User: How can a binder grip an exposed strand edge, where the backbone needs hydrogen-bond partners and aromatic rings lie among charged side chains? The target is a bacterial Hcp1 family type VI secretion system effector.

Target: MHGGETNRQAKITPLSEPSETQESPMAAYIKFDGVDGESKDKDHKAWSDLLSFGQAVHQPGGSSTGASRRRGDVIMEDLTCTKELDKASPKIAESVCKGKVYPKVEIDLTASYNDSGRVTYYKYTLTNVLVTSYNVSGSGQSESVPVEDFSLNFEEIKVTYTENDSKGKKKGNVEYSWKVEEGES

Starting minibinder: SERFRERLRRVRRRLERLLREFAEIVREADDGELGTIEFEFFYRDPDGEESLLARGTIDINPDSPQAKEIERRLREFYEENARELFSDARDQ

Computed backbone of the complex, before any changes:
Amino acid sequence: MHGGETNRQAKITPLSEPSETQESPMAAYIKFDGVDGESKDKDHKAWSDLLSFGQAVHQPGGSSTGASRRRGDVIMEDLTCTKELDKASPKIAESVCKGKVYPKVEIDLTASYNDSGRVTYYKYTLTNVLVTSYNVSGSGQSESVPVEDFSLNFEEIKVTYTENDSKGKKKGNVEYSWKVEEGES
Amino acid sequence: SERFRERLRRVRRRLERLLREFAEIVREADDGELGTIEFEFFYRDPDGEESLLARGTIDINPDSPQAKEIERRLREFYEENARELFSDARDQ
Repeated sequence: MHGGETNRQAKITPLSEPSETQESPMAAYIKFDGVDGESKDKDHKAWSDLLSFGQAVHQPGGSSTGASRRRGDVIMEDLTCTKELDKASPKIAESVCKGKVYPKVEIDLTASYNDSGRVTYYKYTLTNVLVTSYNVSGSGQSESVPVEDFSLNFEEIKVTYTENDSKGKKKGNVEYSWKVEEGES
Repeated sequence: SERFRERLRRVRRRLERLLREFAEIVREADDGELGTIEFEFFYRDPDGEESLLARGTIDINPDSPQAKEIERRLREFYEENARELFSDARDQ
């Protein structure tokens, strides 16, 4: 750990901004309900390592597809995610084709603290989640693991910020949620 | 309309920024038993009905000056954004 890292201050910062996540001592994890990844982190066993995520700006208006029809009556703010291919990936890809709705998808951001180790300080909890796009890039000729990008549409989002002291003890909490405007129709 | 949806998105992003600032304020609060500040913000949809924009909680030492600051800033946020949230508030 070194003082050149700007996102280590237990300060809640926007993760919706496109930013580089490489070389960050911060570790992020994602878990699709019922889908096991390969993380061995003590508090995130069987989660997937997450490289980055952010919010996409929704395009306006009209499409003849079923997914577009569902979005036509509500304001949509999908999350976009990047992770390396792991054993969760086939199920995530399959869910796009089947239109599977996950009851819950969780994203945890963790930080290191002196004597307490790694603690989750920022958590998204998405409810009734549809994977709306999925793309993998890379090749079987590469020595590095392929990277996949996917987008998450959801009915409700809860964001939990946990403030901790220098020893990782909870000092307080800021939590908020909203439902995507599907109920406005 | 798209103009209405853009307005709501702007207000939500402002609220998210405010709530992130609250995390810093909570960090500065004196240690003590935590209490909870709750909020629910509403908007008026194009049909004239009130709908929930967002709800949330802040756990903080309620005896701290920071707790009072958070309550004040929530109230100010709602007042400052009322025109965008209630586009036909003048019809009330």

Expert: This design, our first baseline, pairs its second strand with the target's edge and lays its first helix across the neighbouring side chains. All structures and outcomes here are predictions, with no measured affinities behind them.

User: What happens in the first round, with binder edits Val26 to Trp and Tyr43 to His?

Expert: A large predicted loss. Helix residue Val26 rests against target Gly172, while binder Tyr43 has no lasting contact. The variant has no reliable placement. An indole may be too bulky here, though the edits aren't separated.

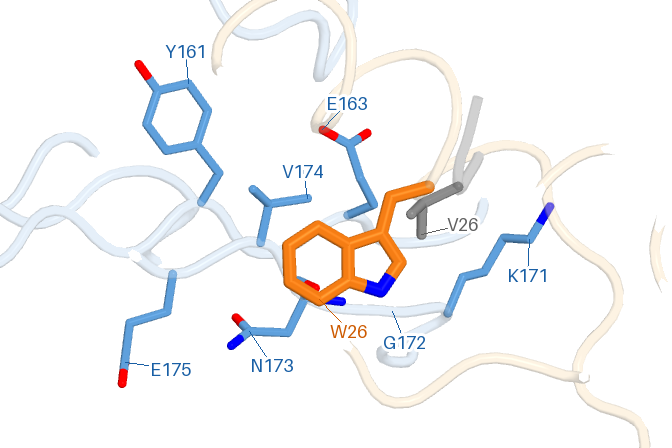
Val26 to Trp is overlaid on the baseline pose, with the old side chain gray, the new orange, and target residues including Gly172 and Val174 blue. These views use one predicted model apiece and draw its polar contacts as dashes; the text goes by what most predictions agree on, which may be fewer bonds.

User: Glu16 to Ala with Ile58 to Arg?

Expert: These are expected to hurt badly. Helix residue Glu16 lies against target Tyr176 and Trp178, and strand residue Ile58 against target Val174. No convincing complex remains, plausibly because alanine reduces aromatic contact while arginine brings charge into nonpolar packing.

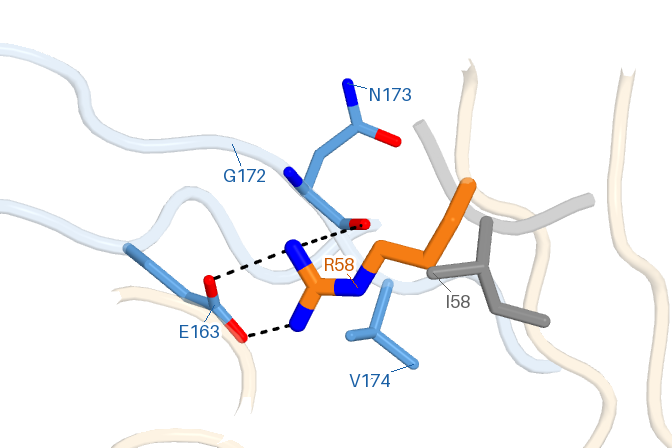
Ile58 to Arg is shown with target Asn173 and Val174.

User: Arg13 to His and Leu53 to Lys?

Expert: A predicted loss. Either side chain at binder position 13 grazes target Glu77. Strand residue Leu53 only brushes target Trp178, whereas lysine, in a shifted pose, makes a salt bridge to target Glu181 and a backbone hydrogen bond to target Lys179. These added contacts don't explain the loss.

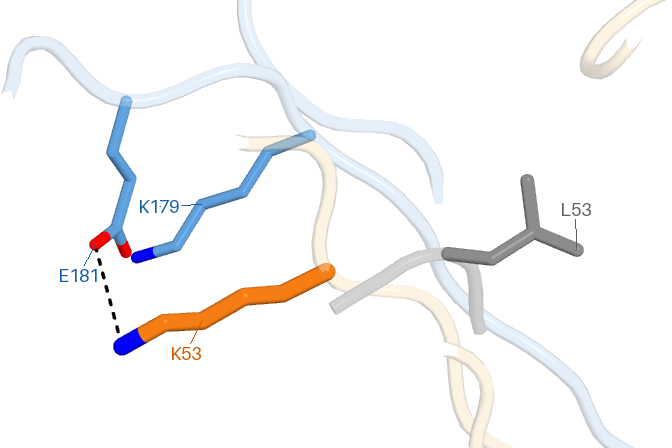
Leu53 to Lys appears beside target Lys179 and Glu181.

User: Asp31 to Gln and Ile58 to Met?

Expert: The predicted loss is large. Loop residue Asp31 hardly reaches target Lys171, and Ile58 meets target Val174; afterwards, placement is uncertain. Methionine is still nonpolar, so isoleucine's branched, strand-favoring shape may matter, although the loop edit could contribute.

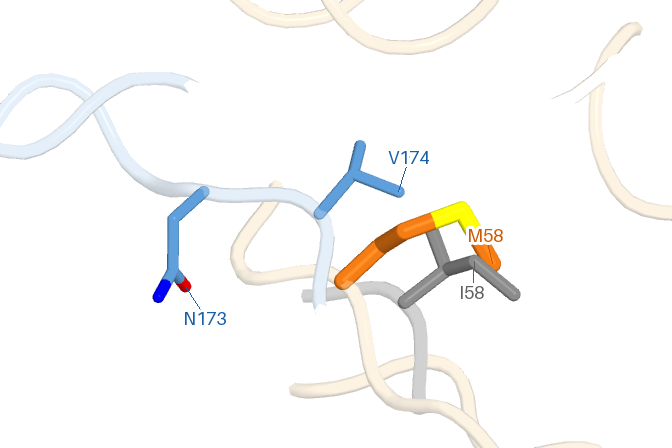
Ile58 to Met is drawn with target Asn173 and Val174.

User: What about Arg20 to Glu and Tyr43 to Ala?

Expert: They are expected to hurt. Helix residue Arg20 lies against target Tyr161, but the pose moves and glutamate only skims target Tyr122. Binder position 43 still lacks a steady partner. The shorter, acidic side chain probably covers this aromatic patch less well.

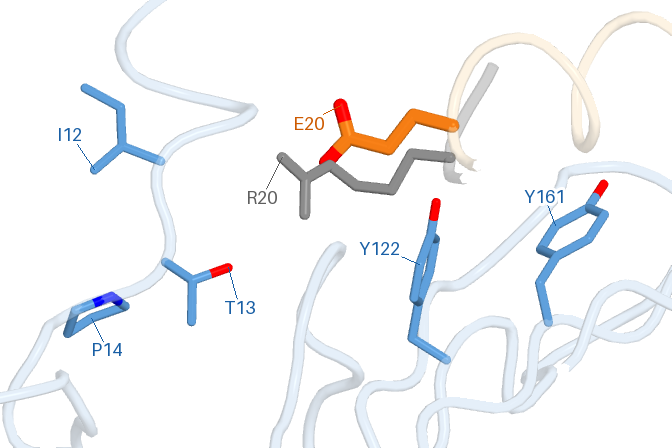
Arg20 to Glu is shown near target Tyr122 and Tyr161.

User: And Arg20 to Tyr with Tyr43 to Arg?

Expert: Essentially no predicted change. Binder Tyr20 exchanges target Tyr161 for Leu15 and Tyr122, while Arg43, on the binder's first strand, gains a salt bridge to target Glu181. As the pose shifts, target Trp178 gains binder Val11 and Leu53 but loses Glu16. These trades may cancel, and the baseline stays.

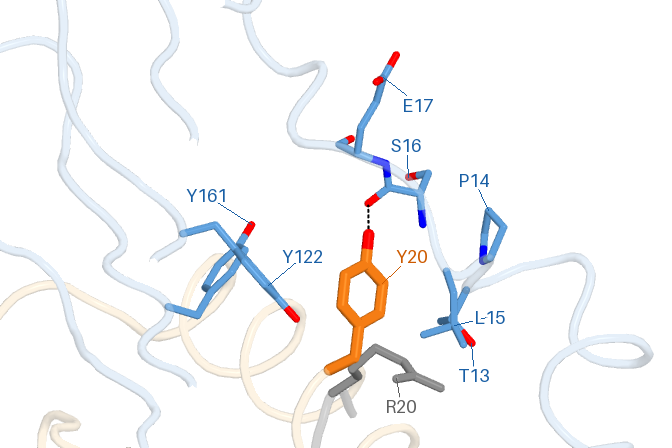
Arg20 to Tyr appears with target Leu15, Tyr122 and Tyr161.

User: Leu34 to Lys and Phe39 to Leu?

Expert: A large loss is predicted. Loop residue Leu34 nestles against target Lys170 and Lys171, and binder Phe39 grazes target Tyr176. The variant finds no dependable pose. Lysines may repel each other, or shrinking phenylalanine may disturb the binder's fold.

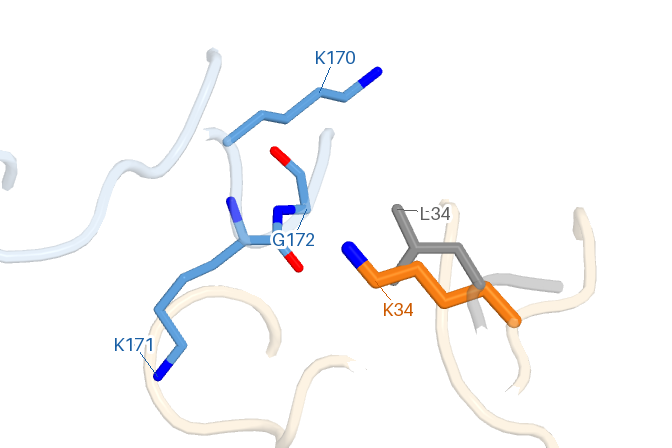
Leu34 to Lys is overlaid on the baseline pose beside target Lys170 and Lys171.

User: Arg12 to Trp and Leu53 to Met?

Expert: This round gives a predicted loss. In a shifted pose, helix position 12 keeps target Trp178 and adds target Met76, while binder Met53 meets that tryptophan more fully than leucine does. The extra packing leaves the result unexplained.

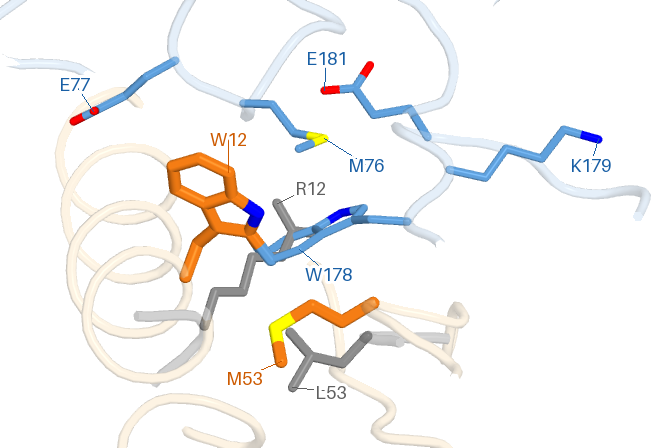
Arg12 to Trp and Leu53 to Met are drawn with target Met76 and Trp178.

User: Glu16 to Met and Asp59 to Tyr?

Expert: They are expected to hurt severely. Binder Glu16 contacts target Tyr176 and Trp178, and strand residue Asp59 pairs its backbone with target Asn173. Tyrosine could keep that bond in principle, yet no reliable complex emerges. Losing either acidic side chain may matter.

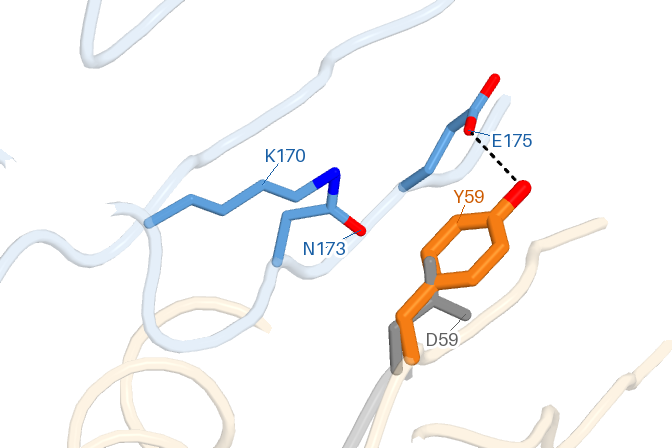
Asp59 to Tyr is shown with target Lys170, Asn173 and Glu175.

User: Tyr43 to Phe and Gly56 to Leu?

Expert: A large predicted loss. Binder Tyr43 has no steady target contact to lose, but Gly56, within the pairing strand, lightly touches target Glu175 and Tyr176. The variant's placement is unresolved; leucine may need room that only glycine leaves.

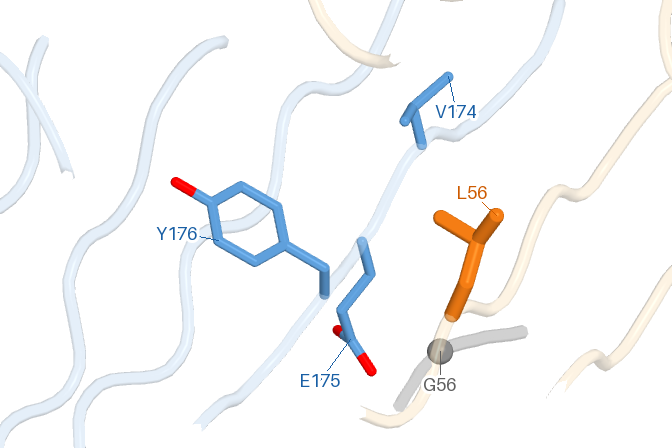
Gly56 to Leu appears beside target Glu175 and Tyr176.

User: Ala29 to Asp and Thr57 to Pro?

Expert: This pair is expected to hurt greatly. Loop residue Ala29 just brushes target Lys171, while binder Thr57 pairs with the backbone of target Glu175. No trustworthy pose results. Proline lacks an amide hydrogen and distorts strands, making it the likelier cause.

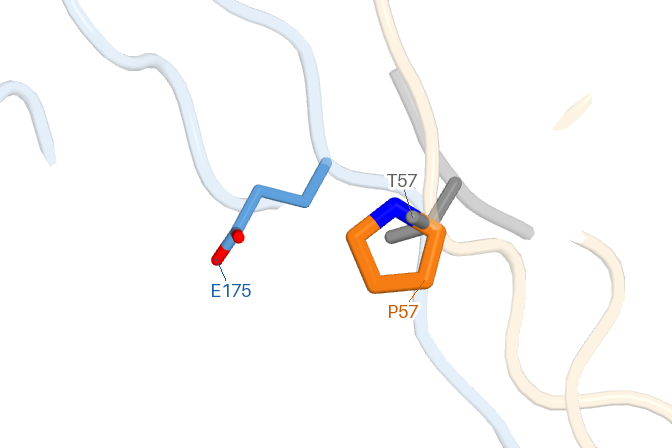
Thr57 to Pro is overlaid on the baseline pose next to target Glu175.

User: Leu19 to Val and Leu34 to Met?

Expert: A loss is predicted. Helix position 19 still meets target Tyr176, but binder Met34 gives up leucine's packing against target Lys170 and Lys171, merely grazing the latter. The pose shifts, and among other exchanges binder Ala54 leaves target Trp178. Looser packing at both ends may be responsible.

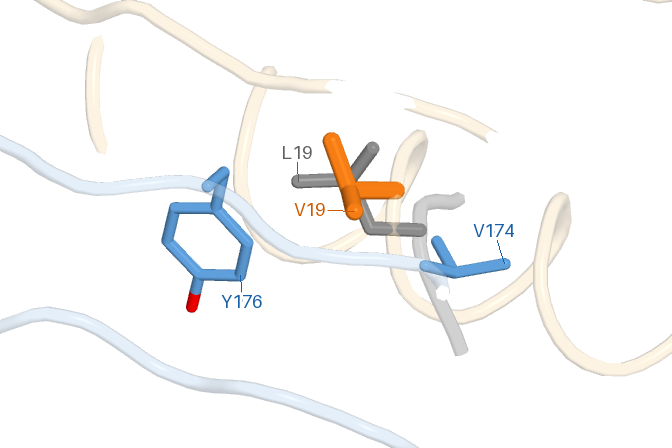
Leu19 to Val is drawn with target Val174 and Tyr176.

User: Leu19 to Asp and Phe22 to Arg?

Expert: The predicted loss is severe. In the baseline helix, Leu19 covers target Tyr176 and Phe22 skims target Val174. The variant cannot be placed reliably, probably because burying two charges strips their water and disrupts nonpolar packing.

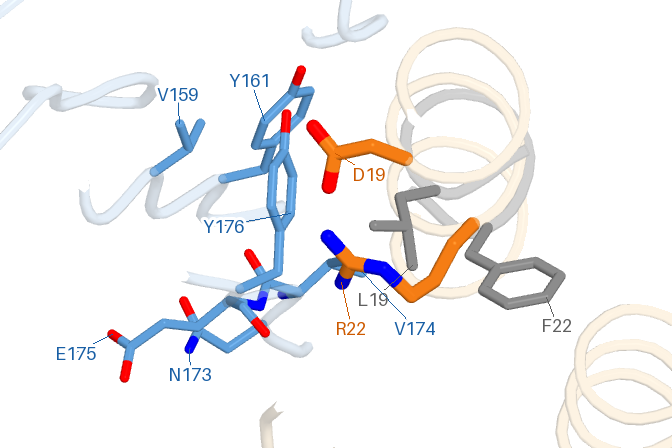
Leu19 to Asp and Phe22 to Arg are overlaid on the baseline pose near target Val174 and Tyr176.

User: Arg27 to Glu and Ile58 to Phe?

Expert: A large predicted loss. Helix residue Arg27 rests against target Glu163 and makes a backbone hydrogen bond with target Lys171. No clear pose survives. Glutamate may repel target Glu163, and phenylalanine may crowd target Val174.

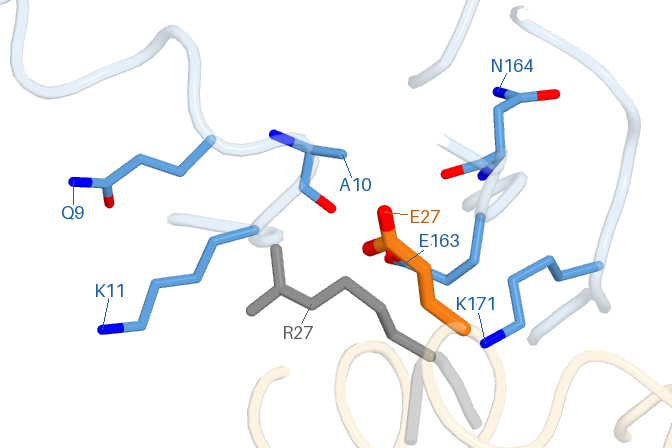
Arg27 to Glu is overlaid on the baseline pose with target Glu163 and Lys171.

User: Arg17 to Glu, again with Ile58 to Phe?

Expert: These are expected to hurt badly. Helix residue Arg17 has no steady target partner, yet placement again becomes uncertain. Every variant replacing binder Ile58 fares much worse, suggesting a close fit against target Val174, though none changes it alone.

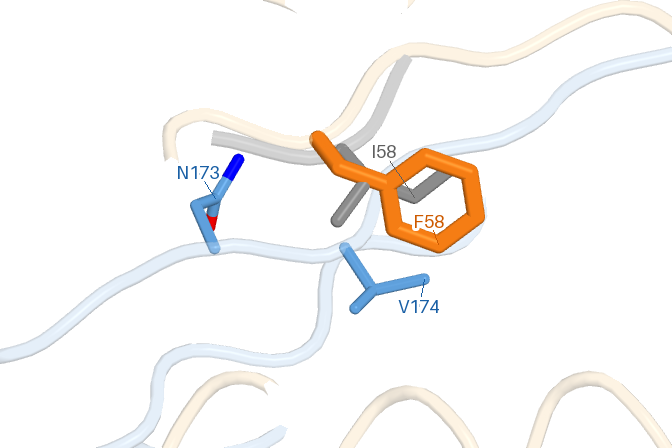
Ile58 to Phe is shown beside target Asn173 and Val174.

User: Glu24 to Asn and Val26 to Glu?

Expert: A predicted loss. Binder position 24 stays out of steady contact. Glu26 keeps valine's contact with target Gly172 and adds a hydrogen bond to target Asn173's backbone, while binder Leu34 loses target Lys171. The new bond may not repay partly burying a carboxylate.

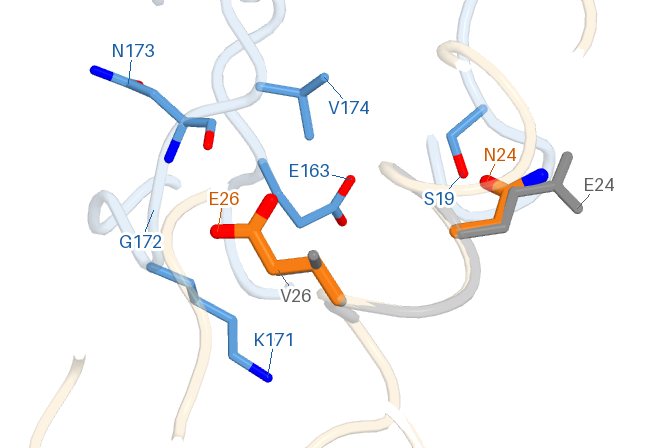
Val26 to Glu and Glu24 to Asn appear with target Gly172 and Asn173, the old binder overlaid on the new pose.

User: Ala23 to Ile and Arg55 to Glu?

Expert: A predicted gain, and both edits enter the baseline. Helix residue Ala23 reaches only target Tyr161; in an adjusted pose, isoleucine spans target Tyr122, Tyr161 and Val174. Strand position 55 keeps its backbone bond to target Ser177. Better filling of a nonpolar patch is a plausible reason, but the charge reversal may contribute.

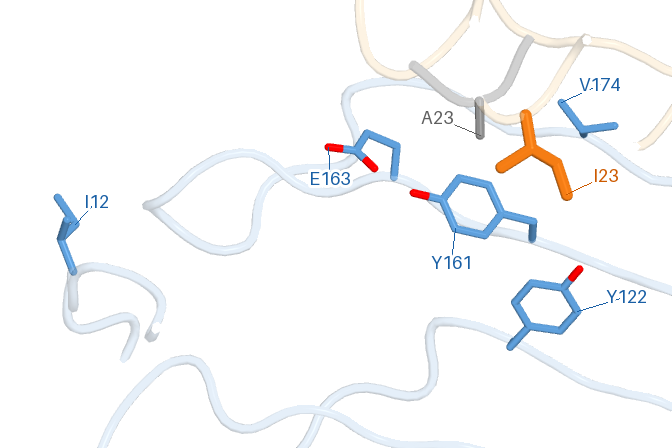
Ala23 to Ile is drawn with target Tyr122, Tyr161 and Val174.

User: Leu19 to Met and Ala54 to Met?

Expert: These are expected to help over the new baseline, and both are kept. Binder Met19 retains target Tyr176, while strand position 54 extends from target Trp178 alone to Tyr176 as well. The pose shifts, adding a salt bridge from binder Arg9 to target Glu184 and a hydrogen bond from binder Glu16 to target Trp178. Flexible methionines may mould around the rings, though neither earns separate credit.

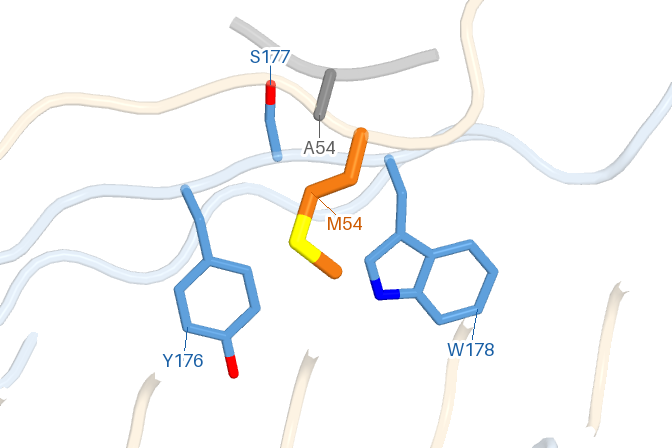
Ala54 to Met appears beside target Tyr176 and Trp178.

User: Which design is best overall?

Expert: The one carrying Leu19 to Met, Ala23 to Ile, Ala54 to Met and Arg55 to Glu. It shows a large predicted gain over the start, with a confidently modelled interface.

Final sequence: SERFRERLRRVRRRLERLMREFIEIVREADDGELGTIEFEFFYRDPDGEESLLMEGTIDINPDSPQAKEIERRLREFYEENARELFSDARDQ

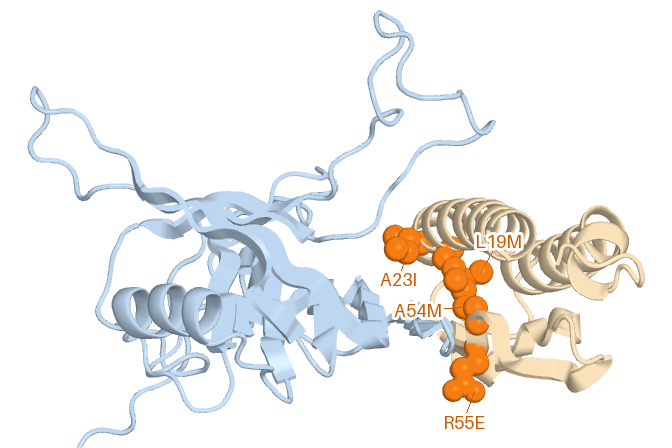
The final complex shows the target in pale blue, the binder in pale orange, and side chains that differ from the start as orange spheres.

User: So what does this target want from a binder?

Expert: The predictions favor an unbroken strand pairing, with binder positions 55, 57 and 59 bonded to the backbones of target Ser177, Glu175 and Asn173. Beside it, they favor fitted nonpolar side chains: binder Ile23 across target Tyr122, Tyr161 and Val174, binder Met19 and Met54 over target Tyr176 and Trp178, and binder Val26, Leu34 and Ile58 along target Lys170 through Val174. Around these, binder Arg12 and Glu16 meet target Trp178, while binder Arg9, Arg13, Arg27, Asp31 and Asp59 face opposite charges.

Because edits come in pairs, the cautions are inferences: avoid proline in the pairing strand, bulk at binder positions 26 and 56, replacing Ile58, and charges at 19, 26 or 34. Extra contacts alone don't ensure a predicted gain.